# A minibinder on 2-dehydro-3-deoxygluconokinase

The binder covers a phenylalanine-rich patch on 2-dehydro-3-deoxygluconokinase from Alphaproteobacteria, where a helix lies beside several strands and nearby loops supply polar and acidic groups. All structures are computed, and changes in binding are judged by prediction rather than by experiment.

Target sequence: MILNCGEALIDMVAGKTSDDQAAFVPHSGGAVMNTAVALGRLGVPSGFFAGLSSDFFGAQLKAHLEASHVSYDLCPISDAATTLAFVQLVNGQAKYTFFDENTALRGLSTNDIPTLPDDIDALFFGGISLAYGSCAEAYEAMLLSATDTHVTMIDPNIRPSFVRDEASFRARIERMVSASDIVKLSDEDLEWIAGAGDIATNARALLAKGPKLVLITQGSEGATAYHADYDVFVPTIPVDLSNSDTIGAGDTFNAGVLASLHEAGLMNKEAIANLSKQDAENAVSYGMKAASITVSRKGANPPWKHEL

Starting binder, 70 residues: SQEQLIAALVALFFEAANDPGMSEAEIRRKIRAVYDKYGGESKGMSDAELDRKFQQFLRYLRAVRQYRAR

The predicted pose of the binder on its target:
Amino acid sequence: MILNCGEALIDMVAGKTSDDQAAFVPHSGGAVMNTAVALGRLGVPSGFFAGLSSDFFGAQLKAHLEASHVSYDLCPISDAATTLAFVQLVNGQAKYTFFDENTALRGLSTNDIPTLPDDIDALFFGGISLAYGSCAEAYEAMLLSATDTHVTMIDPNIRPSFVRDEASFRARIERMVSASDIVKLSDEDLEWIAGAGDIATNARALLAKGPKLVLITQGSEGATAYHADYDVFVPTIPVDLSNSDTIGAGDTFNAGVLASLHEAGLMNKEAIANLSKQDAENAVSYGMKAASITVSRKGANPPWKHEL
Amino acid sequence: SQEQLIAALVALFFEAANDPGMSEAEIRRKIRAVYDKYGGESKGMSDAELDRKFQQFLRYLRAVRQYRAR
């Protein structure tokens, strides 16, 4: 089983009622929950670990996980509110306002960290859950305690507008990235972490800090996998741009990479450390294939395995 | 079903958000009615349990009102 550790939330998407009054449509979301959902749909044993609410939005999130075959048995349940993200378009770009003070997500602490079941092979971390508070401390502690025993992957998915203490956040990301086996970053995330410069040079500098595999996505161009012995570029799969939506594409890519490694029997620390060029290319290619379907349709709606 | 329960609570939430004249007593009564109709195991809940769900509902109402005031 792959355990996905990070946020679930409700995206409050603006709309209208039939009598033309302002309304919001509540969509299940969160980068880490999206990855967990995509993994479950790809037929990989998928788990999710976050604080979830006992309220009706918490029920919506649990139903979404169940429908996609994702276990949430390890999640602490509380009566705290669910995190809300309000989404509006500003000059054609999505702008988020978060309501996440004293939420079930933010209330997660190191006391909630479970003894991991024996069937967990890998842990995935990322998203806004790492930005601040006891929640971020809990996920960091969980990753650091598992570095010698489990395959670990991180996608920080950096949102600079939500960083409260940049120095503390940079230090956390540095510790978690250095302790992870697999690191996935967009070119923008890499620039935020390492500064402006050559992508290959900056990716290899990260690789030298501890990771065994560094994946850099470059939007519509493709993704490059960096390993000690090689690098390999995989271009994007063309999609019909007339109906494209990039929401959740990166999350689906992560799920595809993890699914490829799982299906190949490579989800162990020795196999990841010695990952062949062909297996890395296969993993990135499967991630790209899955992401192309997510991009071809509205919202974070990742493919089922039978749709590939 | 749980899906019907969620949809009904979301609909009530927007009704309350769009009607500042709806009293807390009316909201509380409507929450009970939704759970009585769609709540399965939550049908016929105690007053204490209803108050907890009502307070959770009010937290979300406050969040929407704060967002709209920006």

Binder helix 1 runs from the target helix at Phe56–Gln60 to the strand at Ala23–Pro26. Helix 3 covers target Asp55 and the Asp79–Thr82 loop, then reaches target Phe86 and Phe99. Each mutant is made from, and compared with, the baseline: the best design so far.

## Helices 1 and 3 at the target's strands

The first mutant is Ile6→Met + Leu9→Val + Phe14→Leu + Tyr67→Gly. Ile6 rests on target Gln60, Leu9 on target Phe56, and Phe14 on target Ala23 and Phe24. Tyr67 lies against target Phe24, Phe86 and Thr97 and hydrogen-bonds to Gln88. With these mutations in place, predicted binding is far weaker than for the baseline. The mutant cannot be placed reliably on the target. Losing the Tyr67 ring to a helix-destabilizing glycine may contribute, but the four effects cannot be separated.

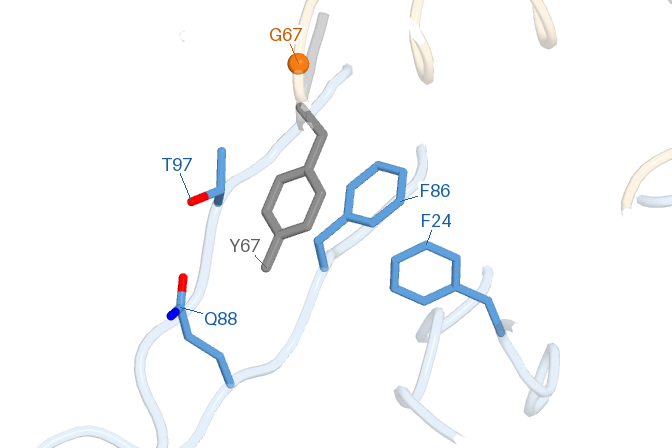
Tyr67→Gly, overlaid on the earlier pose, with the old side chain gray, the new residue orange, and target Phe24, Phe86, Gln88 and Thr97 blue. In every panel, a dashed line is a polar contact in that particular model; the description keeps to bonds found in a majority of the models.

Arg68→Met changes a helix 3 residue that only grazes target Ala22 and Phe24. The modelled interaction benefits greatly, and this mutant becomes the baseline. Met68 makes no consistent target contact, while Arg59 takes over from binder Gln56 in hydrogen-bonding to the target Asp79 backbone. These contacts do not explain so large a gain.

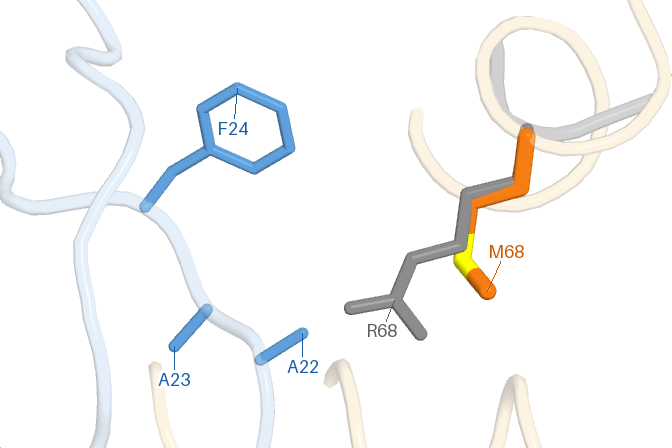
Arg68→Met beside target Ala22, Ala23 and Phe24.

## Around the target helix

Tyr60→His alters a helix 3 residue that hydrogen-bonds to target Asp55 and Thr82 and nestles among Phe56, Phe57, Ala81 and Leu84. The complex is predicted to bind far less tightly than the baseline. His60 keeps a bond to the target Thr82 backbone but loses contact with Asp55 and Phe56. The smaller, more polar ring probably fills this largely hydrophobic site poorly.

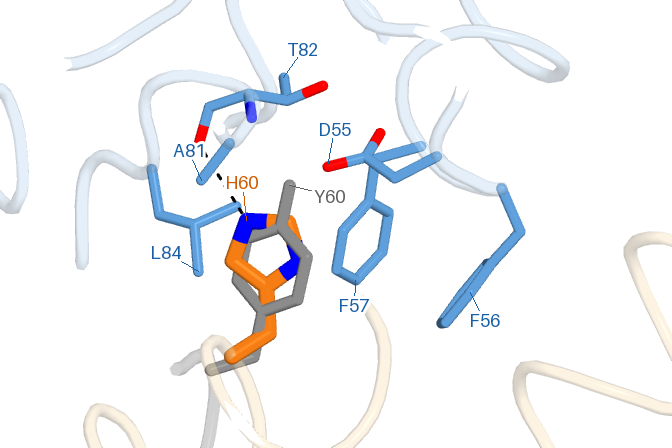
Tyr60→His among target Asp55, Phe56, Phe57, Ala81, Thr82 and Leu84.

Ile6→Trp enlarges a helix 1 residue that now touches target Phe56, Phe57 and Gln60. Interaction is expected to be strongly disfavoured. Trp6 sits against target Gln60 and Ala63, away from both phenylalanines, suggesting that the indole does not fit where isoleucine does.

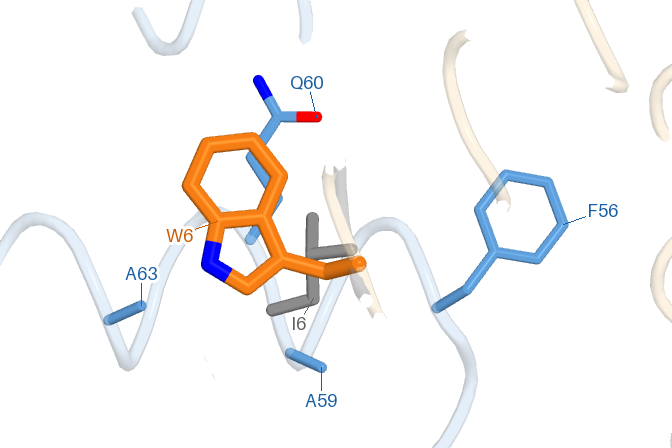
Ile6→Trp near target Phe56, Ala59, Gln60 and Ala63, with the old binder overlaid on the new pose.

## The Phe24 strand and Thr82 loop of the target

Phe14→Tyr adds a hydroxyl to a helix 1 ring that leans on target Phe24. With it in place, predicted binding is about the same, and the baseline stands. Tyr14 keeps that contact and adds target Ala22, while binder Tyr67 loses its bond to target Gln88. The two rings appear to do much the same job.

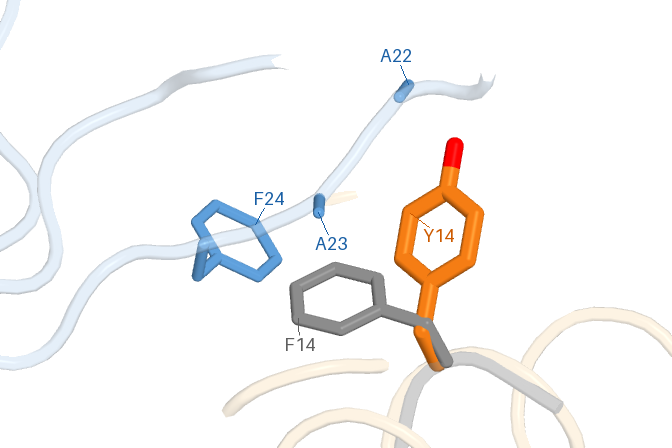
Phe14→Tyr beside target Ala22, Ala23 and Phe24.

Tyr60→Gln removes the ring lying between the target helix and Thr82 loop. The computed interaction suffers. The glutamine still hydrogen-bonds to target Asp55 and the Thr82 backbone but does not reach target Phe56. Polar bonds apparently cannot replace hydrophobic bulk here.

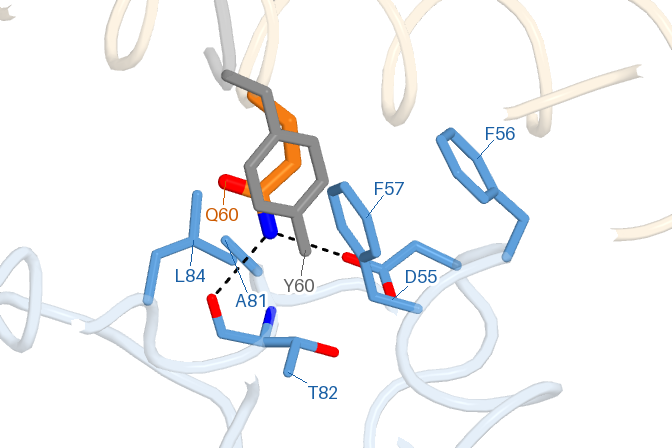
Tyr60→Gln among target Asp55, Phe56, Phe57, Ala81, Thr82 and Leu84.

## Along the target's strands

Arg70→His changes the binder's terminal loop residue, which touches and hydrogen-bonds to target Thr97. The complex is predicted to bind about as tightly as the baseline, which is retained. His70 has no lasting target contact, so the arginine's bond probably contributes little.

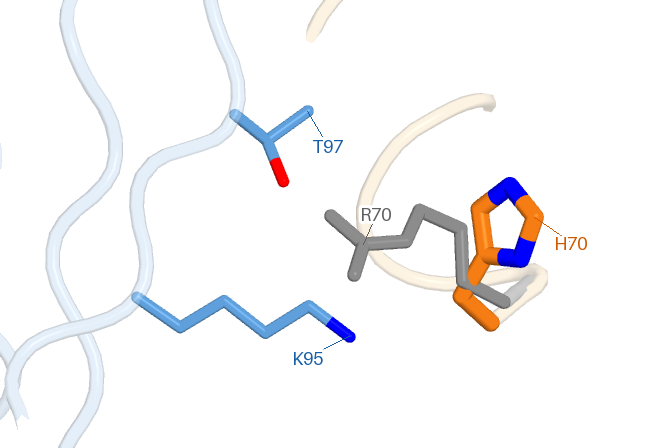
Arg70→His near target Lys95 and Thr97.

Phe14→Met swaps the ring against target Phe24 for a flexible nonpolar chain. Interaction is expected to be strongly favoured, and Met14 joins Met68 in the baseline. Met14 lies on target Val25 and Pro26. Binder Ile6, Phe13 and Phe57 gain contacts with target Ala59, Met12 and Phe56, respectively, although others lapse, including the bond from Tyr67 to target Gln88. Methionine may let helix 1 settle more closely onto the surface.

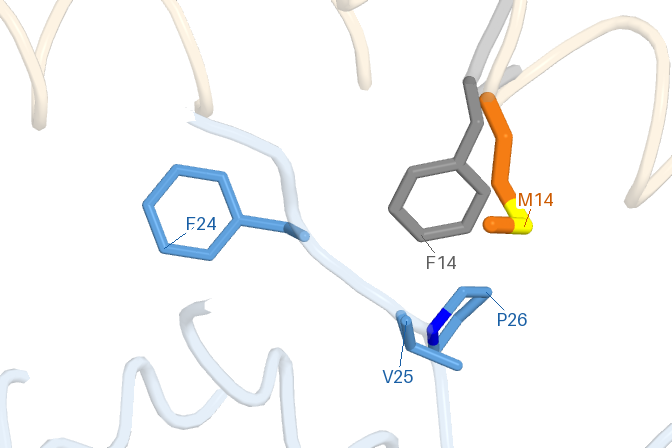
Phe14→Met by target Phe24, Val25 and Pro26, with the old binder overlaid on the new pose.

Ala63→Pro changes a helix 3 residue in contact with target Phe99. With proline in place, modelled binding is weaker than for the baseline. Pro63 keeps that contact, but binder Gln66 loses its own with the same ring. Proline may distort the helix in a way that suits this baseline poorly.

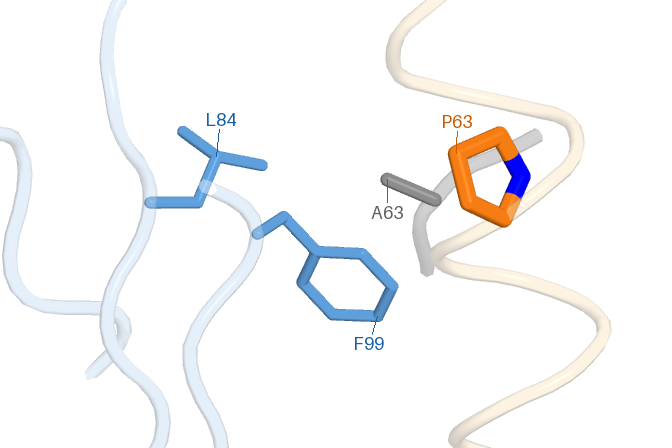
Ala63→Pro beside target Leu84 and Phe99.

## From the target helix to Phe99

Ile6→Met, now alone, replaces the branched side chain resting on target Ala59 and Gln60. The predicted interaction suffers badly. Met6 touches the same residues, so the contacts offer no explanation, though the tryptophan result also suggests that isoleucine's compact shape matters.

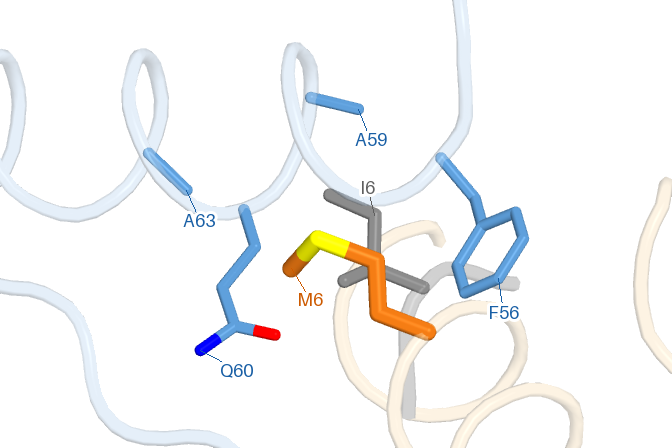
Ile6→Met near target Phe56, Ala59, Gln60 and Ala63.

Tyr60→Ser shortens the side chain spanning target Asp55–Phe57, Ala81, Thr82 and Leu84. The complex is predicted to bind far less tightly than the baseline. Ser60 touches only target Phe57, and binder Arg59 loses a salt bridge to target Asp55. Serine likely leaves much of the site unfilled.

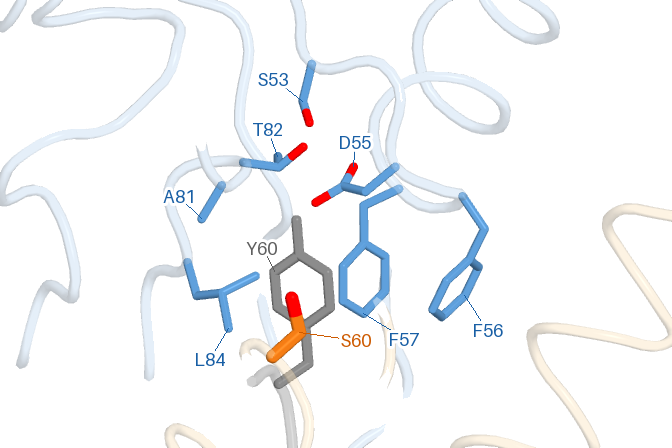
Tyr60→Ser among target Asp55, Phe56, Phe57, Ala81, Thr82 and Leu84.

Gln66→His changes another helix 3 neighbour of target Phe99. Interaction is expected to be disfavoured. His66 still meets that ring, and binder Tyr67 regains its bond to target Gln88, so the contacts leave the decline unexplained.

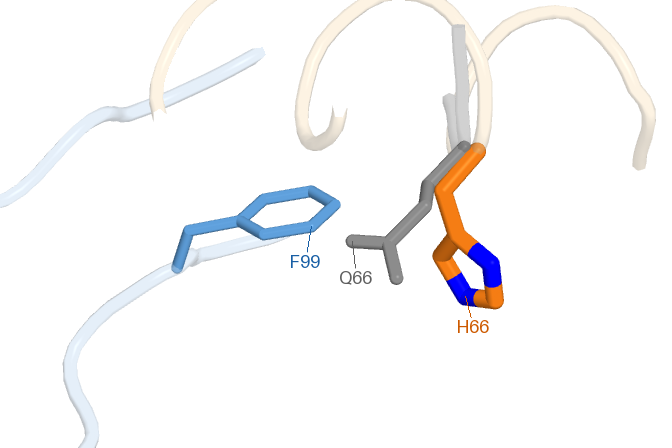
Gln66→His beside target Phe99.

## Both helices at the centre of the patch

The next mutant is Val10→Tyr + Phe13→Leu + Tyr60→Leu + Ala63→Pro. In helix 1, Val10 touches target Pro26 and Phe56, and Phe13 touches target Met12, Phe56 and Phe57. Tyr60 bridges the target helix and Thr82 loop, while binder Ala63 meets target Phe99. With all four in place, predicted binding is stronger, and the set is carried forward.

Tyr10 keeps valine's partners, adds target Met12 and Phe57, and hydrogen-bonds to the target Phe24 backbone. Leu13 and Leu60 both contact target Phe56 and Phe57, although Leu60 gives up tyrosine's hydrogen bonds. Pro63 reaches target Leu84 as well as Phe99. Plausibly, the larger residue at 10 complements the smaller one at 13, while proline, unfavourable alone, covers surface vacated by Tyr60. No single mutation can be credited.

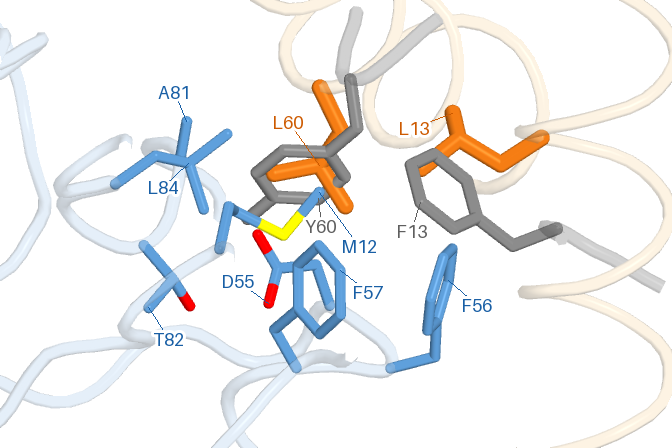
Tyr60→Leu + Phe13→Leu among target Met12, Asp55, Phe56, Phe57, Thr82 and Leu84.

Leu13→Trp + Arg59→Met + Leu60→His + Tyr67→Asn also spans both helices. The two leucines rest on target Phe56 and Phe57, Arg59 bonds to the target Asp79 backbone, and Tyr67 contacts target Phe24, Phe86, Thr97 and Phe99. The computed interaction suffers severely, and no reliable binding arrangement emerges. Crowding at 13 and added polarity at 60 and 67 are possible causes, but none is isolated.

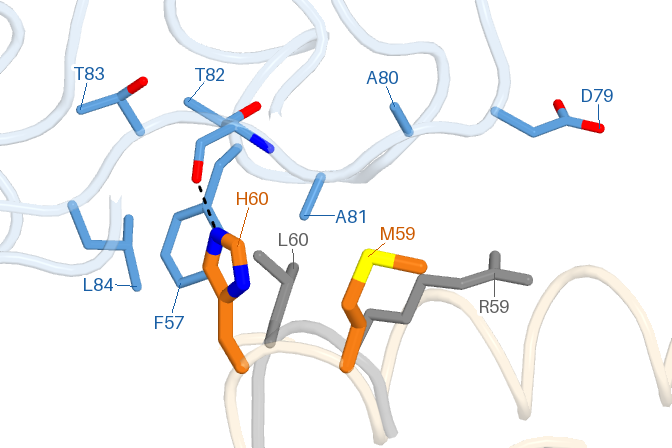
Leu60→His + Arg59→Met near target Phe57 and Asp79–Leu84.

## What the target wants

The best design carries Val10→Tyr + Phe13→Leu + Phe14→Met + Tyr60→Leu + Ala63→Pro + Arg68→Met. Its interface is confidently modelled, and its predicted binding is far stronger than the starting binder's.

Final sequence: SQEQLIAALYALLMEAANDPGMSEAEIRRKIRAVYDKYGGESKGMSDAELDRKFQQFLRLLRPVRQYMAR

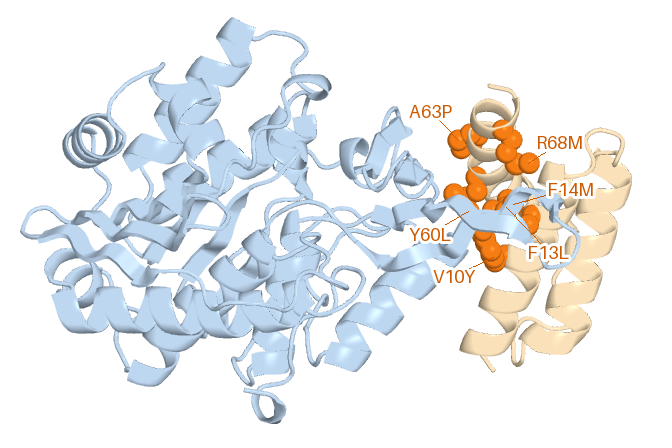
The whole final complex, with the target pale blue, the binder pale orange, and side chains that differ from the start as orange spheres.

The predictions favour hydrophobic cover for target Phe56 and Phe57, supplied here by binder Leu9, Tyr10, Leu13, Phe57 and Leu60. Position 60 appears to need nonpolar bulk: tyrosine serves, as does leucine with its accompanying mutations, whereas histidine, glutamine and serine are disfavoured. Position 6 prefers isoleucine to methionine or tryptophan. Methionine is favoured at 14 and 68, both of which touch target Phe24 in the final model.

On the strands, binder Val64 and Tyr67 cover target Phe86, and glutamine is preferred to histidine at 66. Keeping the Tyr67 ring looks prudent, although it is replaced only in combinations. Its bond to target Gln88 appears dispensable, as does that from Arg70 to target Thr97. The predictions argue against introducing Pro63 alone, and against trading hydrophobic packing at the centre for small or polar side chains.